The target was the Coenzyme Q-binding protein COQ10 START domain-containing protein from Pseudonocardiaceae.

Target sequence: MTGARYRFRSSWLLPGTVPERVFDVVTDLAGYPKWWSDVRAVRRVDDDTAELVCRSRLPFRIVVRMHRDHQDERTGLMRVRLSGDLDGTLAGAVRAAGAGTLLEITQDVQARKELLRRFDTVARPLFRANHALMMRRGHRGLSAYLA

Starting antibody Fv (heavy chain H: and light chain L:, each numbered sequentially): VH: QVQLQQSDAELVKPGASVKISCKASGYDITEDSVHWVKQKPEQGLEWIGYIAARNGKTKYNEKFKGKATLTADKSSSTAYMQLNSLTSEDSAVYFCKMPPPDYWGQGTTLTVSS VL: DIVMTQSQKFMSTSLGNRVSVTCKASQNINQIVAWFQQKPGQSPKTLIYSASMRVSGVPDRFTGSGSGTDFTLTINNVQSEDLAEYFCQQEYVTPFTFGGGTKLEIK

Backbone model:
């Protein structure tokens, strides 16, 4: 039996910046620790693959490998495959929104089975809440970084 | 338990070609890339390139383009590096390496001697 | 290509001492550097990645620090088995270049 599946959608409004700059920063995984406090370490595996170590307020860390599937600056679309403590996909889209940029993020992931199977009724709400806080911190961090 | 087992040492003449293998056991090489590194005595380590076994994508250090050709066989979980037009400058120990958790092969010594 | 410079090729120390091996990148690589130990006749062994993240099983007397262009591997309480050559490698952008190495000798 596989671990619990999660689907998330986030919309980040980034005032006063252009889509091209947001795209460049978001696709530069090596720079994530500069603006996203939950991203503790990044290691590049090859041109299309990086490993990220994420740690939030919960008493565990998440280690994921991100594999680039699609990245097109002209369309503002990006997609990565995730493996490791989370398996699945992460997609992003940037577009102009007034004087700023809207970054839409969708995630379709399956969490590590043993942890979530043992504590499913408690772990799912906590994981969702932790994810929401992590994304809020990412939104704030990116906004400050781009300002 | 992950192990990278490389093929045995080679003694070859200038102008020949050699193909060094790197077999992964206990790990699915299609989830990662296999990197190759050259080490000459007194000259340290040089990164040759990688192959992503999932899709066959390669990237080479420009210094080794034309010298090295990287391939992989998913079914046998084995990566290969072919070195062509060998000269004495190609005499070295060659390592394969897989990224995190970092696993290194035992090394393959290549001696090119006339 | 990013040049990784280890300015000291040789270092000598005594058991129990603290030693620091330095590595400088020719441009900003954030914290995307790894450190390797290589004993004579052996393959390299990864000690540290992402500047400061110790690989599982590596003794905690090995620590890494630095960001940007300047990086340090520190070995506290040096042991006889630490006799080896130490290399840094940037993993920021291909080609993933290595430093020239620092040989640690123990008196």
């Amino acid at each position: 039996m596989t671990g619990a599946r999660y689907r998330f959608r986030s919309s980040w409004l980034l005032p006063g910046t252009v889509p091209e700059r947001v795209f460049d920063v978001v696709t530069d995984l090596a720079g994530y620790p500069k603006w996203w406090s939950d991203v503790r370490a990044v290691r590049r595996v090859d041109d299309d693959t990086a490993e990220l170590v994420c740690r939030s307020r919960l008493p565990f860390r998440i280690v994921v490998r991100m594999h680039r599937d699609h990245q097109d600056e002209r369309t503002g679309l990006m997609r990565v495959r995730l493996s490791g403590d989370l398996d699945g996909t992460l997609a992003g889209a940037v577009r102009a929104a007034g004087a700023g940029t809207l970054l839409e993020i969708t995630q379709d992931v399956q969490a590590r089975k043993e942890l979530l199977r043992r504590f499913d009724t408690v772990a799912r709400p906590l994981f969702r809440a932790n994810h929401a806080l992590m994304m809020r911190r990412g939104h704030r961090g990116l906004s400050a970084y781009l300002a | 338990q992950v192990q990278l087992q490389q093929s045995d040492a080679e003694l070859v003449k200038p102008g020949a070609s050699v193909k060094i293998s790197c077999k992964a056991s206990g790990y699915d090489i299609t989830e990662d890339s296999v990197h190759w590194v050259k080490q000459k005595p007194e000259q340290g380590l040089e990164w040759i390139g990688y192959i992503a076994a999932r899709n066959g994508k390669t990237k080479y250090n420009e210094k080794f383009k034309g010298k090295a050709t990287l391939t992989a066989d998913k079914s046998s979980s084995t990566a290969y590096m072919q070195l062509n037009s060998l000269t004495s400058e190609d005499s070295a120990v060659y390592f394969c390496k897989m990224p995190p958790p970092d696993y290194w092969g035992q090394g393959t010594t290549l001696t090119v001697s006339s | 290509d990013i040049v990784m410079t280890q300015s000291q090729k040789f270092m000598s120390t005594s058991l129990g001492n603290r030693v620091s091996v330095t590595c400088k990148a020719s441009q900003n690589i954030n914290q995307i550097v790894a450190w390797f130990q290589q004993k004579p006749g052996q393959s390299p062994k990864t000690l540290i990645y992402s500047a400061s993240m110790r690989v599982s099983g590596v003794p905690d007397r090995f620590t890494g620090s630095g960001s940007g262009t300047d990086f340090t591997l520190t070995i506290n309480n040096v042991q006889s088995e630490d006799l080896a050559e130490y290399f840094c490698q940037q993993e920021y952008v291909t080609p993933f270049t290595f430093g020239g190495g620092t040989k640690l000798e123990i008196k």

All structures and outcomes here were computed, with changes in binding judged from a model's score for the predicted interface and never measured at the bench.

## Round 1: H:K57R

H:K57R, in CDR-H2, was predicted to bind more weakly than the starting design, which remained the incumbent. H:Lys57 had formed a salt bridge with Asp48 in a target loop. With arginine there, the model could not place the antibody reliably. The charge was unchanged, so the longer reach or broader tip of arginine may have fitted poorly, but there were no dependable contacts to check that against.

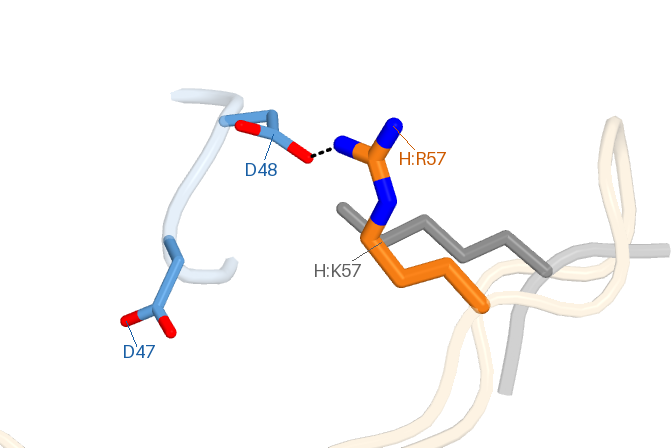
H:K57R near target Asp47 and Asp48, with the old side chain in gray, the new one in orange and target residues in blue. Each close-up shows one of several predicted models, with close polar atoms joined by dashes; the text counts only contacts that most of the models share.

## Round 2: H:S33T

The CDR-H1 replacement H:S33T scored about level with the incumbent and was not kept. H:Ser33 had rested against target Asp46 and hydrogen-bonded to it. Threonine preserved the hydrogen bond, though not the packing. Both side chains offer a short hydroxyl to a carboxylate, which probably explained the tie.

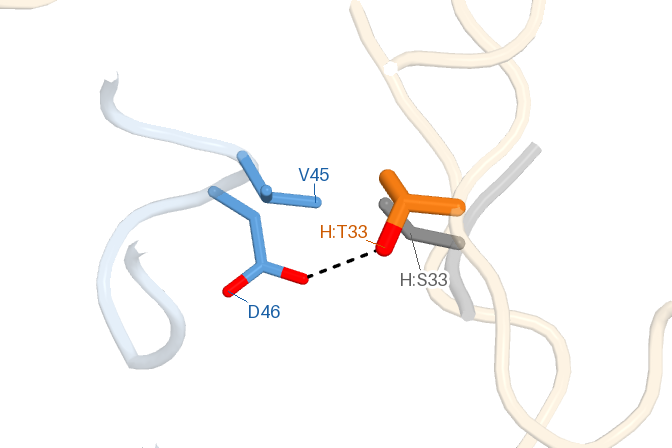
H:S33T beside target Val45 and Asp46.

## Round 3: H:H35R + L:Y49D

With H:H35R + L:Y49D, the antibody was far less likely to bind, by the model, and the pair was dropped. H:His35 in CDR-H1 had hydrogen-bonded to the backbone of target Val45, while the framework residue L:Tyr49 had lain against target Arg43. The variant had no trustworthy binding geometry. Arginine may have been too long for the histidine's place, and aspartate, despite a charge complementary to Arg43, lacked the tyrosine's broad surface. Either or both could have been responsible.

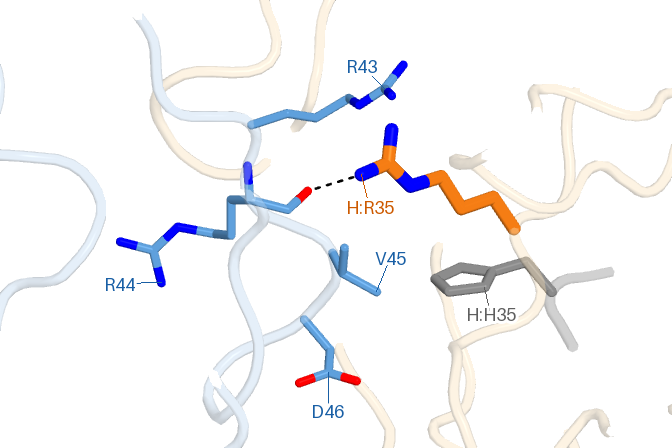
H:H35R with target Arg43, Arg44, Val45 and Asp46.

## Round 4: L:Y49E + L:S50P

L:Y49E + L:S50P was greatly inferior by the score, leaving the starting design in place. Besides removing the ring that met target Arg43, it altered L:Ser50 in CDR-L2, which had touched target Ala41 and hydrogen-bonded to the backbone of Val42. The model settled on no convincing complex. Proline has neither a hydroxyl nor a backbone NH and restricts loop shape, so it was a plausible liability, though its effect could not be separated from the glutamate's.

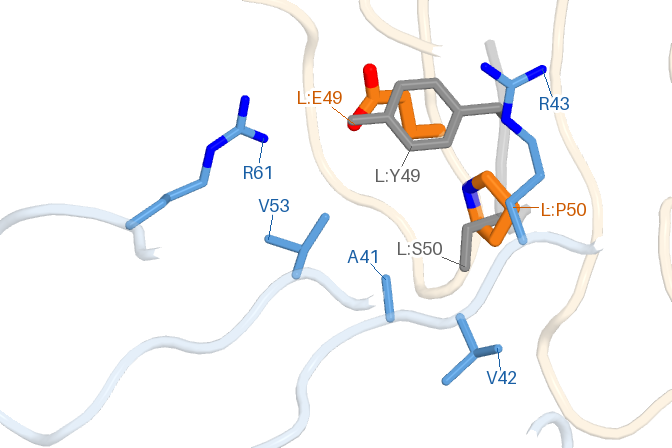
L:Y49E + L:S50P near target Ala41, Val42 and Arg43.

## Round 5: L:I32L

L:I32L, in CDR-L1, was predicted to bind more tightly and became the incumbent. L:Ile32 had sat against target Ala30 and Val42, whereas leucine only grazed those residues, Arg43 and Arg44. Elsewhere, H:Asp32 gained packing with target Arg65, and L:Tyr92 lost its packing with Ala30.

These contacts did not explain the gain. Moving the side-chain branch one carbon outward may have let the antibody sit more comfortably while keeping the position hydrophobic.

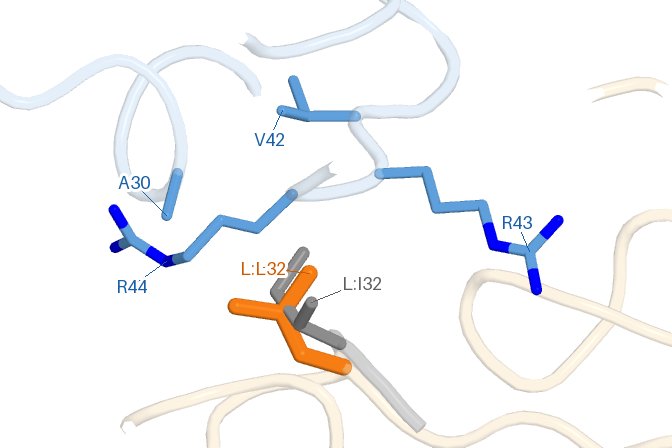
L:I32L among target Ala30, Val42, Arg43 and Arg44.

## Round 6: L:Y49W + L:S50L

Predicted binding was much weaker for L:Y49W + L:S50L, so the incumbent stood. L:Tyr49 had still been leaning on target Arg43, and L:Ser50 still bonded to the Val42 backbone. After both were enlarged, the antibody's placement became uncertain. Tryptophan kept an aromatic face but needed more room, and leucine added bulk while removing a hydroxyl. Crowding against the target strand was a reasonable guess, without singling out either replacement.

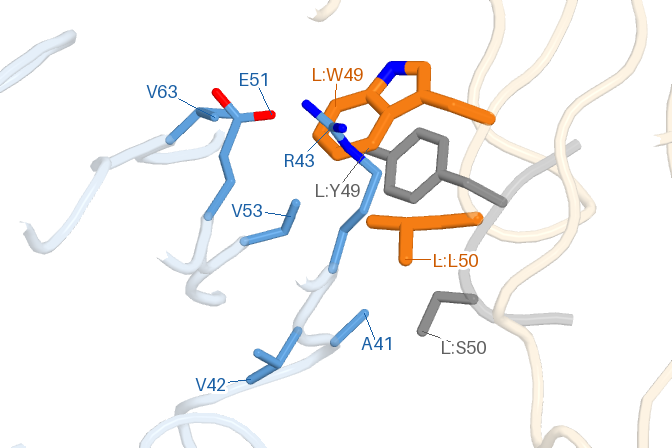
L:Y49W + L:S50L facing target Ala41, Val42, Arg43, Glu51, Val53 and Val63.

## Round 7: H:D102S

H:D102S, in CDR-H3, was inferior by the score and was set aside. H:Asp102 had made a salt bridge with target Arg43, and serine found no consistent partner. Target Arg65 also lost its packing with H:Asp32 and its hydrogen bond to the H:Pro100 backbone.

There were compensations: H:Glu31 hydrogen-bonded to target Ser83, H:Ser33 bonded to the Val45 backbone, L:Leu32 met Val42, and H:Lys97 no longer sat close to the like-charged Arg43. That these did not suffice suggested that the negative charge facing Arg43 mattered.

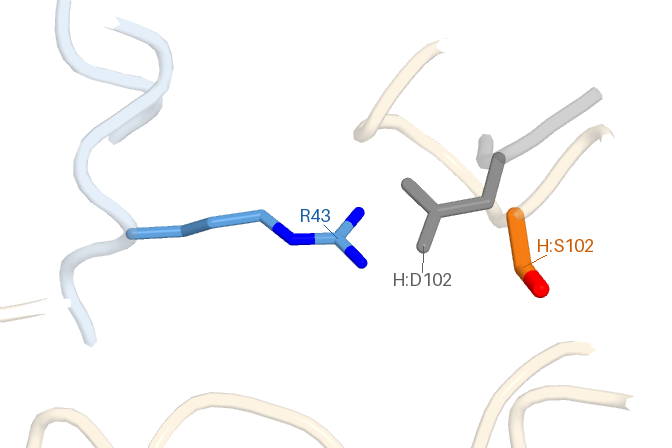
H:D102S opposite target Arg43.

## Round 8: H:P100S + L:F96W

By the model, H:P100S + L:F96W was more likely to bind, and both replacements were carried forward. In CDR-H3, H:Pro100 had nestled against target Arg43, Val45 and Glu51, with its backbone hydrogen-bonded to Arg65. Serine kept the Arg43 contact and the backbone bond, gave up Val45, and hydrogen-bonded to Glu51. In CDR-L3, L:Trp96 lay against target Arg44 just as phenylalanine had.

The backbones of H:Glu31 and H:Pro99 gained hydrogen bonds to target Arg65 and Arg43, respectively, and L:Leu32 closed in on Ala30. The unfavorable approach of H:Lys97 to Arg43 disappeared, as did the packing of H:Asp32 with Arg65 and of L:Glu91 with Arg43. A small hydrogen-bond donor plausibly suited this charged patch better than proline, and a larger ring could have suited Arg44, but neither replacement was tested alone.

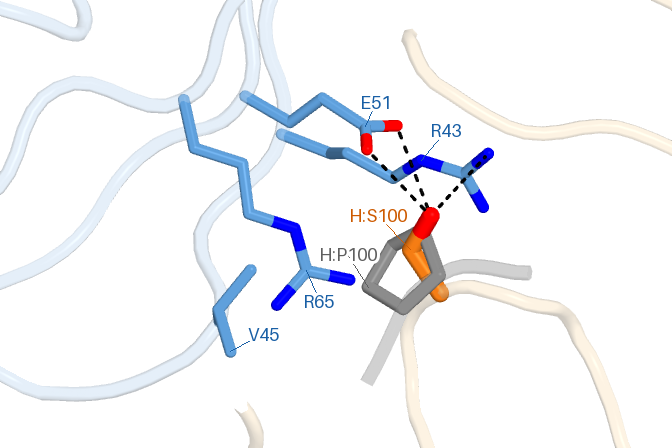
H:P100S surrounded by target Arg43, Val45, Glu51 and Arg65.

## Round 9: H:S100F

H:S100F was predicted to bind more weakly than the new incumbent, and serine stayed. Phenylalanine spread across target Glu51, Val63 and Arg65 and retained the backbone bond to Arg65, but it lost the Glu51 hydrogen bond and the Arg43 contact. The salt bridge from H:Glu31 to target Arg81 also went, along with the contact between L:Ser50 and Ala41. Extra nonpolar surface seemed a poor exchange for a hydroxyl among these charges, and its bulk may have shifted the antibody.

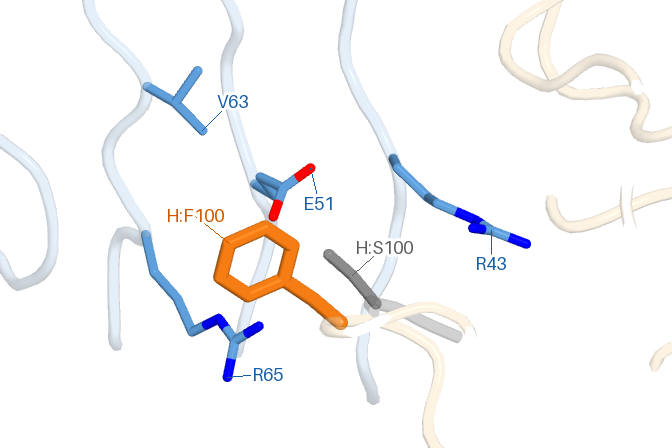
H:S100F with target Arg43, Glu51, Val63 and Arg65.

## Round 10: L:Y49S

L:Y49S left the antibody less likely to bind, by the model, and was discarded. Serine still touched target Arg43, as tyrosine had, so the contact partners alone did not account for the drop. A tyrosine ring can cover much more of an arginine and interact with its positive charge, which was the likely difference. This was the only isolated change at this position, and it supported keeping the tyrosine.

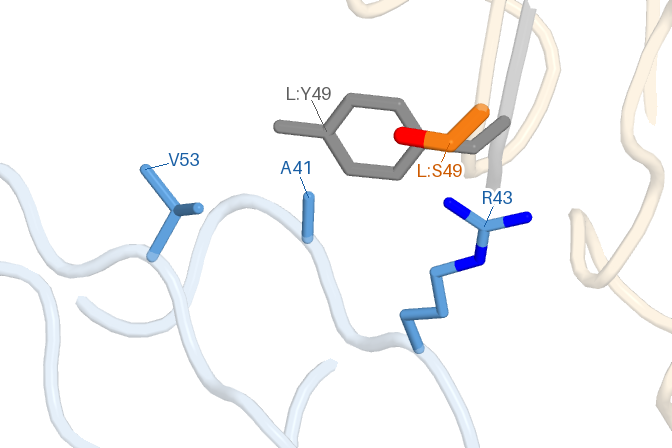
L:Y49S near target Ala41, Arg43 and Val53.

## Round 11: H:S33R

By the score, H:S33R was far inferior to the incumbent and went no further. H:Ser33 had been tucked against target Asp46 and hydrogen-bonded to it, and the arginine variant yielded no reliable complex. An opposite charge might have seemed a natural partner for aspartate, but the site probably lacked room for so long a side chain. That reading also fitted the tolerance for threonine.

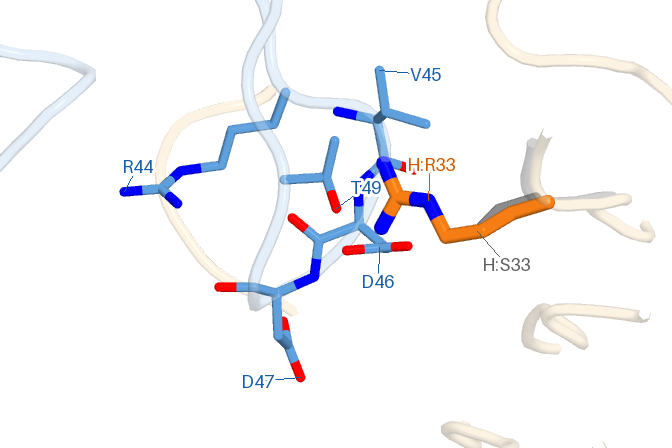
H:S33R, laid onto the earlier design's pose, near target Arg44, Val45, Asp46 and Asp47.

## Round 12: L:E91F

The CDR-L3 replacement L:E91F left predicted binding essentially unchanged, so glutamate was retained. L:Glu91 had formed a salt bridge with target Arg43 in the starting design, but by now it only brushed Arg43 and Arg44. L:Phe91 hydrogen-bonded to Arg44 through its backbone, and L:Trp96 picked up contact with target Asp46. Swapping an acid for an aromatic ring to so little effect suggested that this side chain contributed little in the current arrangement.

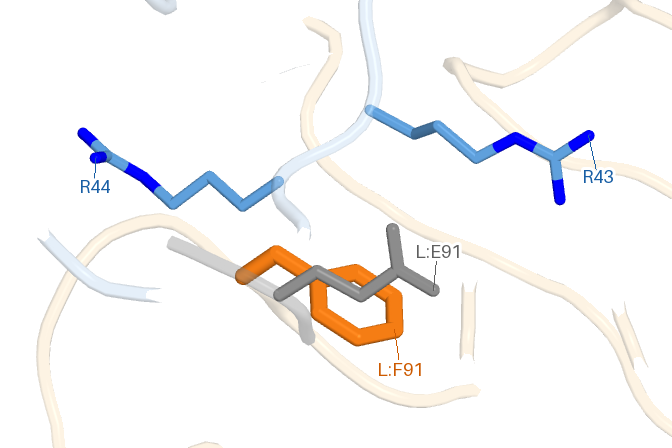
L:E91F beside target Arg43 and Arg44.

## Round 13: H:Y27W + H:Y50Q

H:Y27W + H:Y50Q was predicted to bind far more weakly, and neither replacement was adopted. In CDR-H1, H:Tyr27 and its tryptophan substitute both made only glancing contact with target Arg65. In CDR-H2, H:Tyr50 had covered target Asp46 and Asp47 and hydrogen-bonded to both the backbone and side chain of Asp47. Glutamine kept only the Asp46 contact.

H:Asp102 gained packing with target Arg43, but L:Ser50 lost Ala41 and L:Trp96 lost Arg44. The lost hold on Asp47 was the more obvious suspect, although the tryptophan could also have disturbed its own loop.

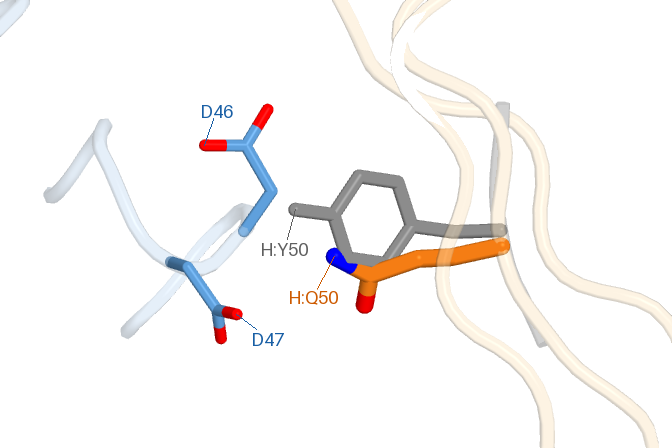
H:Y50Q next to target Asp46 and Asp47.

## Round 14: L:N30W

L:N30W, in CDR-L1, was superior by the score and took over as the incumbent. In the preceding design, L:Asn30 had merely rested against target Lys34. Tryptophan extended over the helical residues Ala30, Gly31 and Lys34 and hydrogen-bonded to Asp28 in the adjoining loop.

L:Tyr92 also gained a hydrogen bond to target Asp28, L:Leu32 met Arg44, and L:Met53 met Arg40, while L:Ser50 lost its contact with Ala41. The small alanine and glycine probably left an open surface for the flat indole, whose NH could serve the nearby carboxylate.

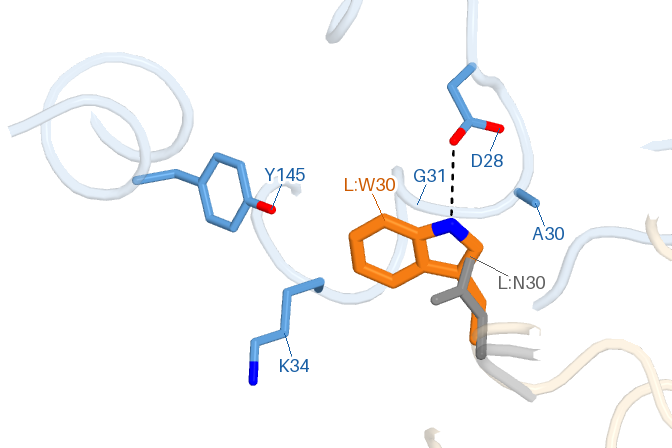
L:N30W near target Asp28, Ala30, Gly31, Lys34 and Tyr145.

## The resulting design

The best design overall combined L:I32L + H:P100S + L:F96W + L:N30W. It was predicted to bind much more tightly than the start, and the model was confident in its interface.

Final sequence: VH: QVQLQQSDAELVKPGASVKISCKASGYDITEDSVHWVKQKPEQGLEWIGYIAARNGKTKYNEKFKGKATLTADKSSSTAYMQLNSLTSEDSAVYFCKMPSPDYWGQGTTLTVSS VL: DIVMTQSQKFMSTSLGNRVSVTCKASQNIWQLVAWFQQKPGQSPKTLIYSASMRVSGVPDRFTGSGSGTDFTLTINNVQSEDLAEYFCQQEYVTPWTFGGGTKLEIK

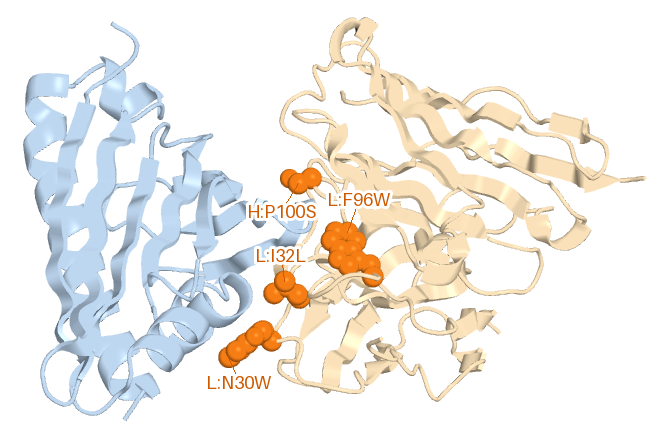
The whole final complex, with the target in pale blue, the binder in pale orange and side chains that differ from the start as orange spheres.

## What the predictions favored

The modelled interface centered on the target stretch from Arg40 to Asp48. At Arg43, the predictions favored an acid at H:102 and tyrosine at L:49. Beside it, serine at H:100 reached Glu51 and Arg65, and it was adopted together with tryptophan at L:96 against Arg44. The helix at Ala30 to Lys34 was best served by a broad, hydrogen-bonding aromatic at L:30 and leucine at L:32.

On the acidic side, the model preferred a small hydroxyl residue at H:33 for Asp46 and lysine at H:57 for Asp48. H:Tyr50, H:His35 and L:Ser50 also looked worth preserving for their hydrogen bonds to the target backbone, although each was only replaced as part of a pair. The salt bridges from H:Glu31 to Arg81, H:Asp32 to Arg65 and H:Lys59 to Asp47 were present at both start and finish but were never tested directly.

The predictions argued against arginine at H:33 or H:57, phenylalanine at H:100, serine at H:102 or L:49, and reworking L:49 and L:50 together. Complementary charge alone was not enough. The model favored added bulk on the open helix surface, and compact polar side chains where the heavy chain met Asp46 and Glu51.